The target is a peptidase from Caudoviricetes: MRKLEIESLEELEAIFREKTVDMTDNIREGIEEAMKNKKKTAILFEIFMDGMDTSFEISLASKEWITALENCLKHYGEWEMSDEAIDTYLLIKELKSKKL

The starting antibody Fv, with its heavy chain (HC) and light chain (LC) each numbered sequentially, is: VH: QVQLPESGPRLVKPSETLSLTCSVSGESINNDDYTWTWIRQHPGKGLEWIGNIFYIGFVSYSPSLKTRLTISIDTSKNQFYLRLNSATAADTAVYYCARLSQPYSRSPGYDPGMDVWGQGTTVTVSS VL: DIVMTQSPLSLPVTPGEPASISCRSSQSLLNKRGYNLLDWYLQKPGQSPQLLIYLASNRASGVPDRFSGSGSGTYFTLKISRVEAEDVGVYYCMQSGKFLHTFGQGTKVEIK

The two are predicted to dock like this:
């Protein structure tokens, strides 16, 4: 789970729009961890905003995992990161075999 | 049952774009078990892999052709496409499409390689 | 790029005799699941290629048992235990690793 410190919601939106390798890794790894621990929710980020005493989490419910992993797979393919793409594809196949 | 006919112009002028279509029948191209492949064979020569496309739009290209090559997919038409820009006489070949089991999960029970091939279409690049 | 090298490039045979074709790769084709990502194809005269052997040693559907594949890592062999006239054509190995694919140069098998 990656911790993000931000000054505004506009900054948070910009971080997610950029589609970096680190963000893609965090999404894949968060879903993989949730799968290993048999959770129904993958917690991806904890967000700390300047001027707030509390944090909030960004998470994905299990019904969203296949779509999220397919987006990760597309990005890893575009970046020619074949090992990460293979790992992502195998997670997708595992999820589909259990949800038929 | 699965068939992969290739189609497109048989004669292409130098510097123009070589464009081919592979029409998939007998199964959905929107299938995460397969990648969809273009291969060519120059007159009297061996097979040359051109590139692959996965159903979500992820592509792999031969390094020698990458700068001129676009492969795309239209799942609603059950087709995938080859575009090769700036054609020269060196692009004269028989072009095949084929179905390849997804290499990421290959195992003996599931992934038999390129088990279905098109008939091939000859493209000549000439003035 | 993985380079695939076949030997021999031309193989004249007499029907009834064995034949052997080798394929070397510049890198190991063994994946992390223990399978060799190496396939063999035959292109008979005037036809599209057809799959013979996948994952180094598995015969495709409808392929006679006189065809066998073996090898691991960087060196692979296709054997025909008793060549028949219908076996003439060009044999190709192909690697399928890491989203890129490479054919060998081909081995032309012809009678006599």
């Amino acid at each position: 789970m990656r911790k993000l410190e931000i000054e505004s919601l506009e900054e948070l939106e910009a971080i997610f729009r950029e589609k970096t390798v680190d963000m893609t890794d965090n999404i894949r790894e968060g879903i993989e961890e949730a799968m290993k621990n048999k959770k129904k929710t993958a917690i991806l980020f904890e967000i700390f905003m300047d001027g707030m005493d509390t944090s909030f989490e960004i998470s994905l419910a299990s019904k969203e995992w296949i779509t999220a992993l397919e987006n990760c797979l597309k990005h890893y393919g575009e970046w020619e990161m074949s090992d990460e793409a293979i790992d992502t594809y195998l997670l997708i196949k595992e999820l589909k075999s259990k949800k038929l | 049952q699965v068939q992969l006919p290739e189609s497109g112009p048989r004669l292409v002028k130098p510097s123009e774009t070589l464009s081919l279509t592979c029409s998939v029948s007998g199964e959905s191209i929107n299938n995460d078990d397969y990648t969809w492949t273009w291969i060519r064979q120059h007159p009297g020569k061996g097979l040359e892999w051109i590139g692959n496309i996965f159903y979500i739009g992820f592509v792999s290209y031969s390094p020698s052709l990458k700068t001129r090559l676009t492969i795309s997919i239209d799942t609603s038409k059950n087709q995938f496409y080859l575009r090769l820009n700036s054609a020269t006489a060196a692009d004269t070949a028989v072009y095949y499409c084929a179905r390849l089991s997804q290499p990421y999960s290959r195992s003996p029970g599931y992934d038999p390689g390129m088990d279905v091939w098109g008939q091939g279409t000859t493209v000549t690049v000439s003035s | 790029d993985i380079v695939m090298t076949q030997s021999p490039l031309s193989l004249p045979v007499t029907p009834g005799e064995p034949a052997s074709i080798s394929c070397r790769s510049s890198q190991s084709l063994l994946n992390k699941r223990g399978y060799n990502l190496l396939d063999w194809y035959l292109q008979k005269p005037g036809q599209s290629p057809q799959l013979l052997i996948y994952l180094a040693s598995n015969r495709a559907s409808g392929v006679p048992d006189r065809f066998s594949g073996s090898g691991s890592g960087t060196y692979f062999t296709l054997k025909i235990s008793r060549v028949e006239a219908e076996d003439v054509g060009v044999y190709y190995c192909m690697q399928s690793g890491k989203f890129l694919h490479t054919f060998g140069q081909g081995t032309k098998v012809e009678i006599k």

All structures and effects described here come from a structure prediction model, and no binding has been measured.

## Variant 1: HC D32Y

D32Y replaces HC Asp32 in CDR-H1 with an aromatic residue. The starting design, our first parent, has no reliable placement on the target, so the aspartate has no assignable contacts. The substitution is predicted to diminish binding and is dropped. The placement remains uncertain, leaving no contacts to explain the loss.

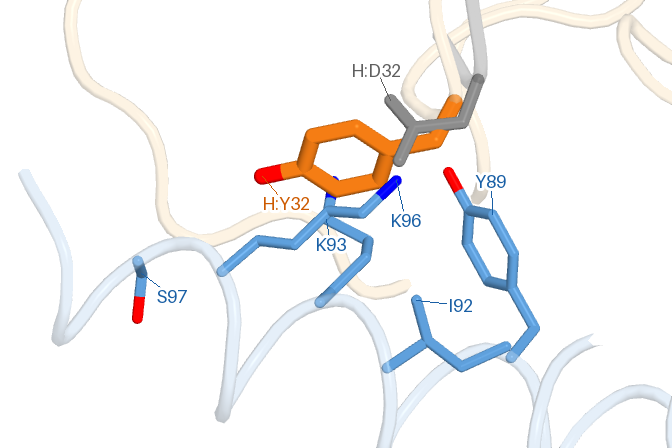
HC D32Y with target Tyr89, Lys93 and Lys96, showing the old side chain in gray, the new one in orange and target residues in blue. Dashes in these pictures mark polar contacts in a single prediction; the text follows the consensus of the predictions, so the two can differ.

## Variant 2: HC D33R+I56F

D33R reverses a charge in CDR-H1, and I56F adds a ring in CDR-H2. Neither original residue has known partners. The pair underperforms in silico, so the parent stays. Again no dependable complex emerges, and the two effects cannot be separated.

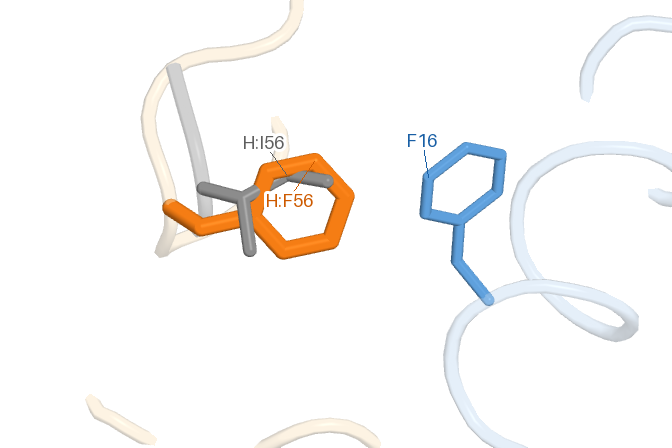
HC I56F with target Phe16, the old binder superimposed on the new pose.

## Variant 3: HC S60K + LC K32H

HC Ser60 in CDR-H2 becomes lysine, and LC Lys32 in CDR-L1 becomes histidine. Their contacts in the parent are likewise undefined. The result is a predicted gain, and this variant becomes the parent.

The Fv now settles into a credible pose. HC Lys60 lies against target Glu80 and forms a salt bridge with it. LC His32 nestles against target Asp83, Ile86 and Asp87, hydrogen bonding to both aspartates. A cation and a compact hydrogen bond donor plausibly suit this acidic patch, although neither can be credited alone.

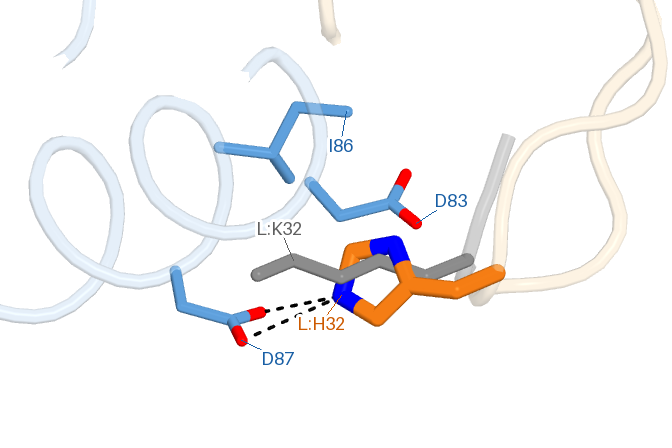
LC K32H with target Asp83, Ile86 and Asp87, the old binder superimposed on the new pose.

## Variant 4: HC D33L

HC Asp33, which forms a salt bridge with target Lys93, is changed to leucine. Predicted binding is essentially unchanged, and the parent is retained. Leucine only grazes target Tyr89 and Lys93, while HC Asp32 gains packing against Lys93 and HC Tyr104 against target Leu90. The salt bridge seems dispensable, or these contacts offset its loss.

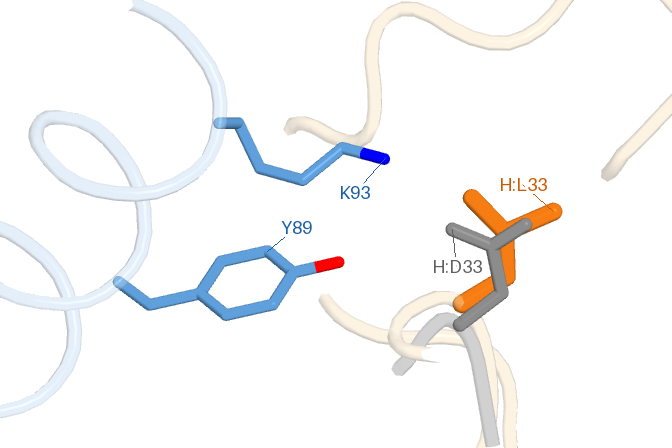
HC D33L with target Tyr89 and Lys93.

## Variant 5: HC Q102L

In CDR-H3, HC Gln102 rests against target Tyr89. Replacing it with leucine makes no appreciable difference in silico, so glutamine stays. Leucine meets the same ring, and HC Tyr104 picks up target Leu90. The Tyr89 contact probably depends more on bulk than on the amide.

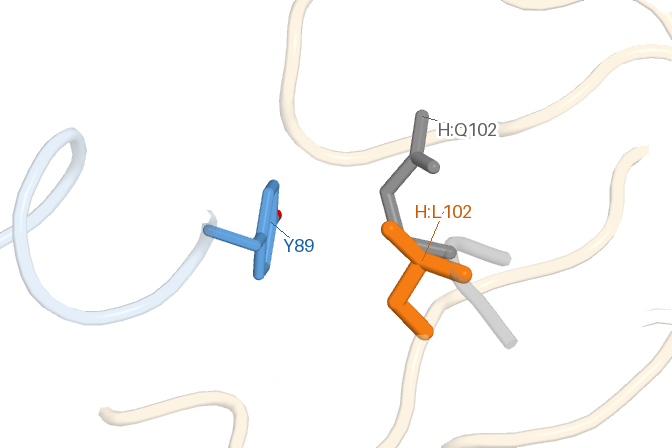
HC Q102L with target Tyr89.

## Variant 6: HC D32L+D33E

This pair alters two neighboring acids. HC Asp32 forms salt bridges with target Lys93 and Lys96 and a backbone hydrogen bond with Tyr89, while HC Asp33 also pairs with Lys93. A large predicted loss follows, and both substitutions are discarded.

The model can no longer place the Fv reliably. Since D33E preserves its charge, removing the acid at HC position 32 is the likelier cause, but this variant does not isolate it.

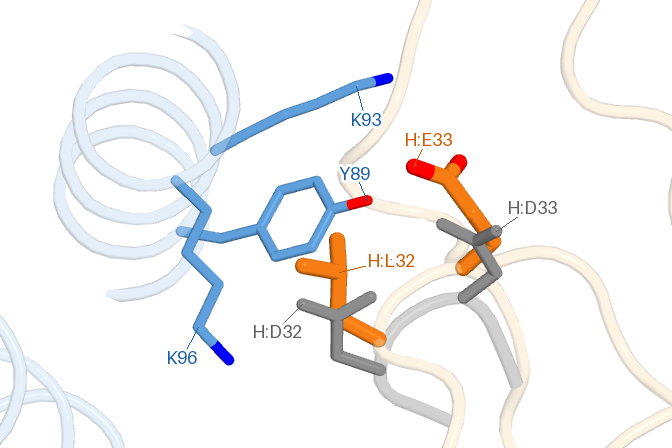
HC D32L+D33E with target Tyr89, Lys93 and Lys96.

## Variant 7: HC Y55T

HC Tyr55 in CDR-H2 hydrogen bonds to target Glu70. Exchanging it for threonine is predicted to diminish binding sharply, and the parent stands. The variant has no well-defined pose. Threonine retains a hydroxyl but presumably lacks the reach and broad surface of the ring.

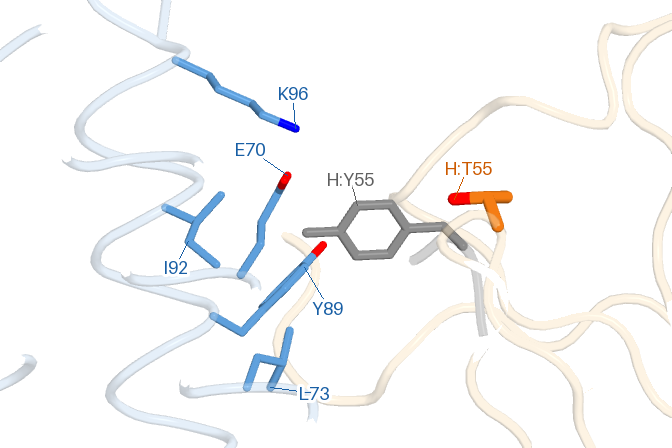
HC Y55T, overlaid on the parent's pose, with target Glu70, Leu73 and Tyr89.

## Variant 8: HC Y104L

Leucine replaces HC Tyr104, a CDR-H3 residue lying against target Ser82 and Ile86. The variant performs on a par with the parent in silico and is not adopted. Leucine contacts target Leu73, Ala85, Ile86 and Tyr89. This largely nonpolar surface appears to accept either side chain, and touching more residues need not bring an advantage.

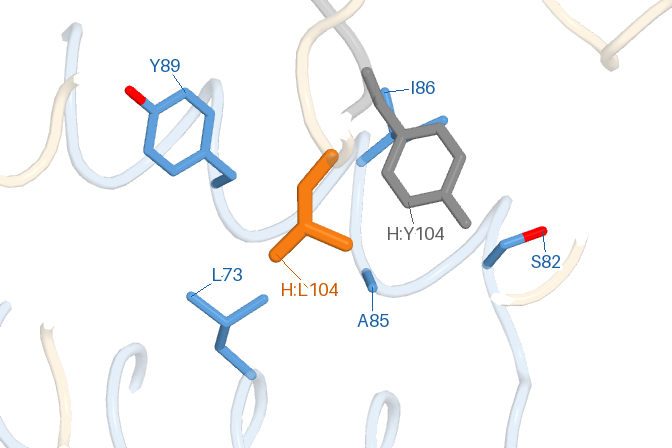
HC Y104L with target Leu73, Ser82, Ala85, Ile86 and Tyr89.

## Variant 9: LC L100R

LC Leu100 in CDR-L3 makes no consistent contact with the target. Arginine in its place is predicted to boost binding and is carried forward. It forms a salt bridge with target Glu80, already the partner of HC Lys60. The benefit likely comes from bringing an idle position into contact with this loop residue.

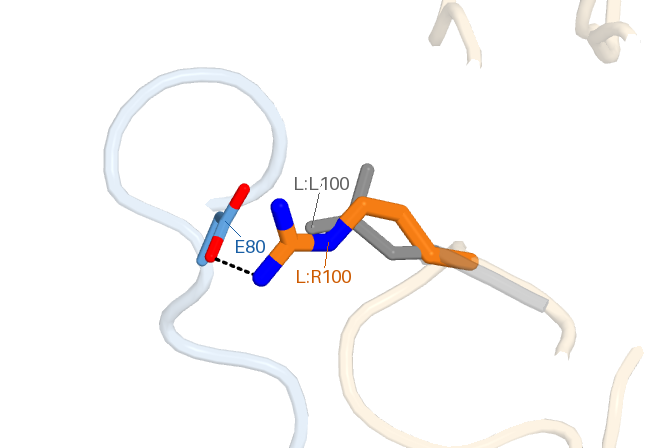
LC L100R with target Glu80.

## Variant 10: HC D33G

D33G removes the HC Asp33 side chain, which pairs with target Lys93. The variant underperforms the parent in silico and is set aside. Glycine merely brushes target Tyr89, although HC Asp32 gains packing against target Lys96. Leucine gives up the same salt bridge without penalty, so the cost may reflect a more flexible loop or the lack of any side chain.

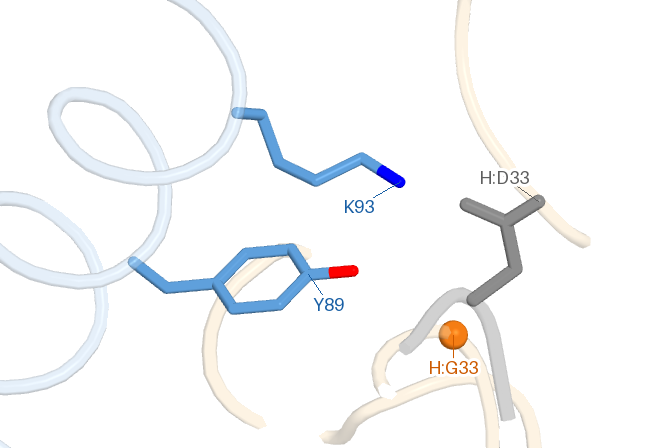
HC D33G with target Tyr89 and Lys93.

## Variant 11: HC I56Y

HC Ile56 sits against target Glu70, Leu73 and Lys74, with a backbone hydrogen bond to Lys74. With tyrosine here, the variant outperforms the parent in silico and takes its place.

Tyrosine keeps the same partners, while LC Phe99 gains contacts with target Tyr76 and Met81. The larger side chain may cover the helix better or adjust how the Fv sits, but the local contacts alone do not explain the gain.

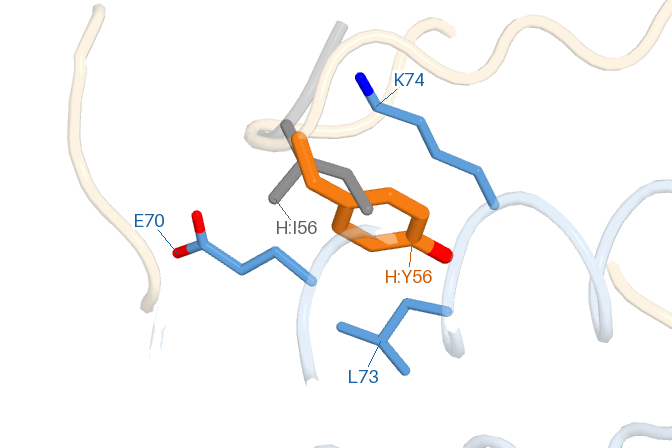
HC I56Y with target Glu70, Leu73 and Lys74.

## Variant 12: HC D33E

D33E lengthens HC Asp33, the partner of target Lys93, by one methylene group. Predicted binding holds level, and aspartate is kept. Glutamate makes the same salt bridge, so either length appears acceptable. Although the parent has since changed, this strengthens the suspicion that HC D32L drives the loss in variant 6.

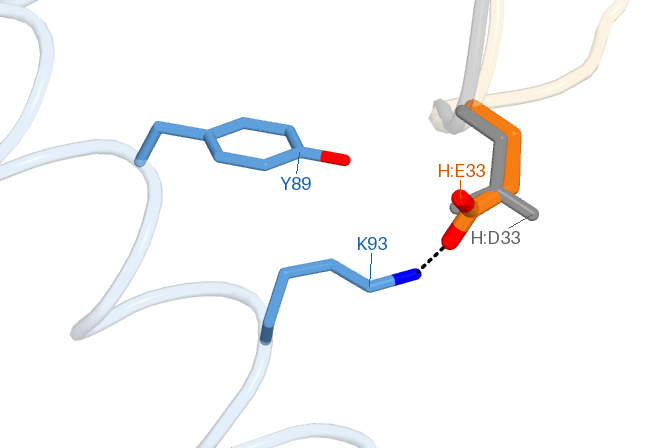
HC D33E with target Tyr89 and Lys93.

## Variant 13: HC Y55N

In the current parent, HC Tyr55 lies against target Glu70 and Tyr89. Substituting asparagine brings a large predicted loss, so tyrosine remains. No trustworthy pose is left to inspect, but a small polar amide seems unable to replace the ring's packing.

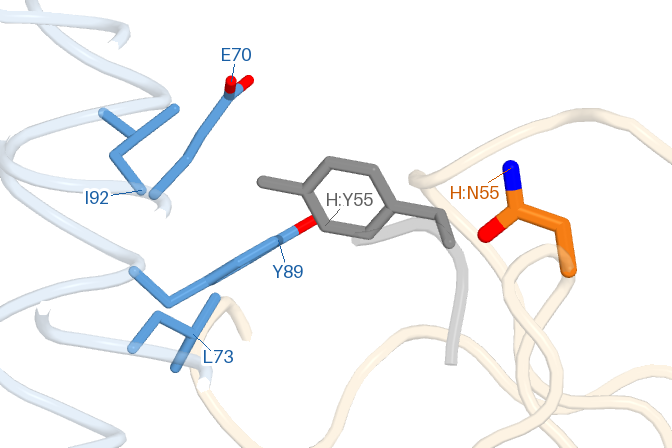
HC Y55N with target Glu70, Leu73, Tyr89 and Ile92.

## Variant 14: HC Y56P

Proline replaces HC Tyr56, which covers target Glu70, Leu73 and Lys74 and has a backbone hydrogen bond to Lys74. The variant underperforms badly in silico and is dropped. Its position on the target becomes uncertain. Proline lacks a backbone NH and restricts backbone geometry, so it may distort a loop that accommodates both isoleucine and tyrosine.

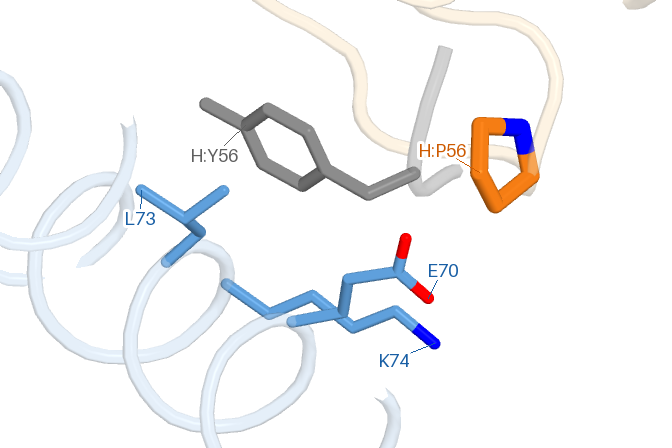
HC Y56P, overlaid on the parent's pose, with target Glu70, Leu73 and Lys74.

## Variant 15: HC Y55R

Y55R puts a long, positive side chain where HC Tyr55 meets target Glu70 and Tyr89. It is predicted to diminish binding greatly and is not kept. Arginine could in principle pair with Glu70, yet the model finds no convincing arrangement. Together with threonine and asparagine, this suggests that the position depends on the shape of the aromatic ring.

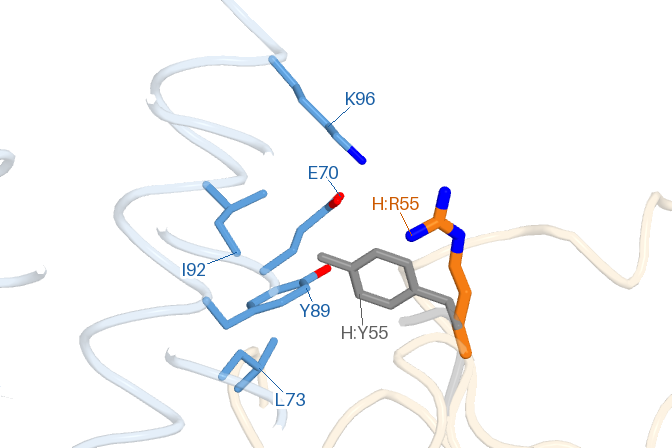
HC Y55R with target Glu70, Tyr89 and Lys96.

## Variant 16: HC D33N + LC H32A

D33N neutralizes HC Asp33, which pairs with target Lys93. H32A trims LC His32, which contacts target Ile86 and hydrogen bonds to Asp83 and Asp87. The combination gives a predicted loss, leaving the parent in place.

HC Asn33 hydrogen bonds to Lys93, while LC Ala32 reaches only Asp83, through packing and a backbone hydrogen bond. Because HC position 33 tolerates neutral leucine, the missing histidine contacts are the likelier cause, though neither substitution is tested alone.

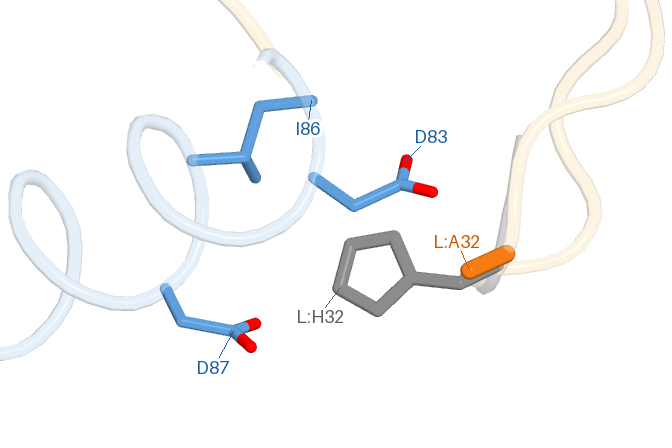
LC H32A with target Asp83, Ile86 and Asp87.

## Variant 17: LC R100V

LC Arg100, which forms a salt bridge with target Glu80, becomes valine. This substitution is predicted to boost binding and is adopted.

A backbone hydrogen bond to Glu80 replaces the salt bridge. Further hydrogen bonds involving backbone atoms link HC Lys60 to target Gly77, LC His32 to target Asp83, and LC Gly97 to target Ser82. Meanwhile, LC Phe99 loses target Tyr76 and Met81. Compact, beta-branched valine may let CDR-L3 seat better than either leucine or arginine does, outweighing the lost charge pair.

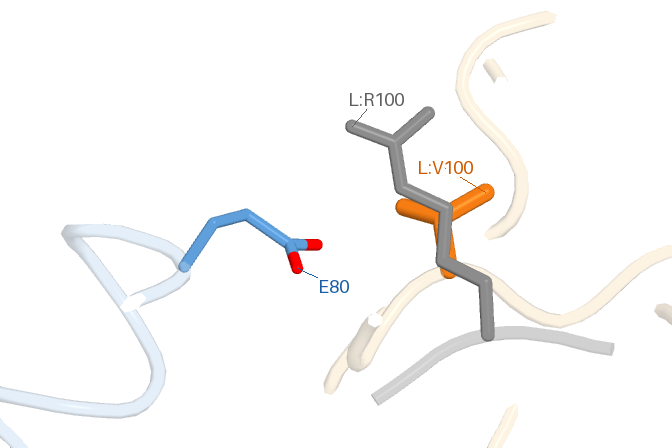
LC R100V with target Glu80.

## The final design

Variant 17 is the best design overall and far outperforms the start in silico, with a confidently modelled interface. Relative to the start, it carries HC I56Y+S60K and LC K32H+L100V.

Its sequence is: VH: QVQLPESGPRLVKPSETLSLTCSVSGESINNDDYTWTWIRQHPGKGLEWIGNIFYYGFVKYSPSLKTRLTISIDTSKNQFYLRLNSATAADTAVYYCARLSQPYSRSPGYDPGMDVWGQGTTVTVSS VL: DIVMTQSPLSLPVTPGEPASISCRSSQSLLNHRGYNLLDWYLQKPGQSPQLLIYLASNRASGVPDRFSGSGSGTYFTLKISRVEAEDVGVYYCMQSGKFVHTFGQGTKVEIK

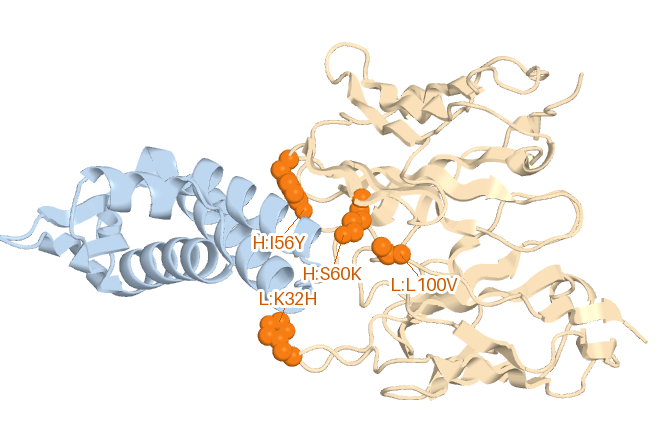
The final complex, with the target in pale blue, the binder in pale orange and side chains that differ from the start as orange spheres.

## What the target wants

The predictions favor a binder that complements both the acidic and the basic parts of this mostly helical site. On the acidic side, they favor lysine at HC 60 for target Glu80 and histidine at LC 32 for target Asp83 and Asp87, two residues introduced together. LC Arg33 adds a salt bridge to Asp87. On the basic side, they favor aspartate at HC 32, facing target Lys93 and Lys96.

Aromatic residues supply much of the modelled packing. HC Tyr55 meets target Tyr89, HC Tyr56 covers target Glu70, Leu73 and Lys74, and HC Phe58 lies against target Lys74, Gly77 and Glu78. LC Phe99 rests on the region around target Glu80, although neither phenylalanine is tested by substitution. At LC 100, small, branched valine with a backbone hydrogen bond is preferred over arginine with a salt bridge.

HC positions 33, 102 and 104 are more permissive, each accepting leucine with little predicted effect. The predictions argue against glycine at HC 33, proline at HC 56 and nonaromatic polar residues at HC 55. Less directly, because the evidence comes from paired substitutions, they also argue against removing the acid at HC 32 or the histidine at LC 32.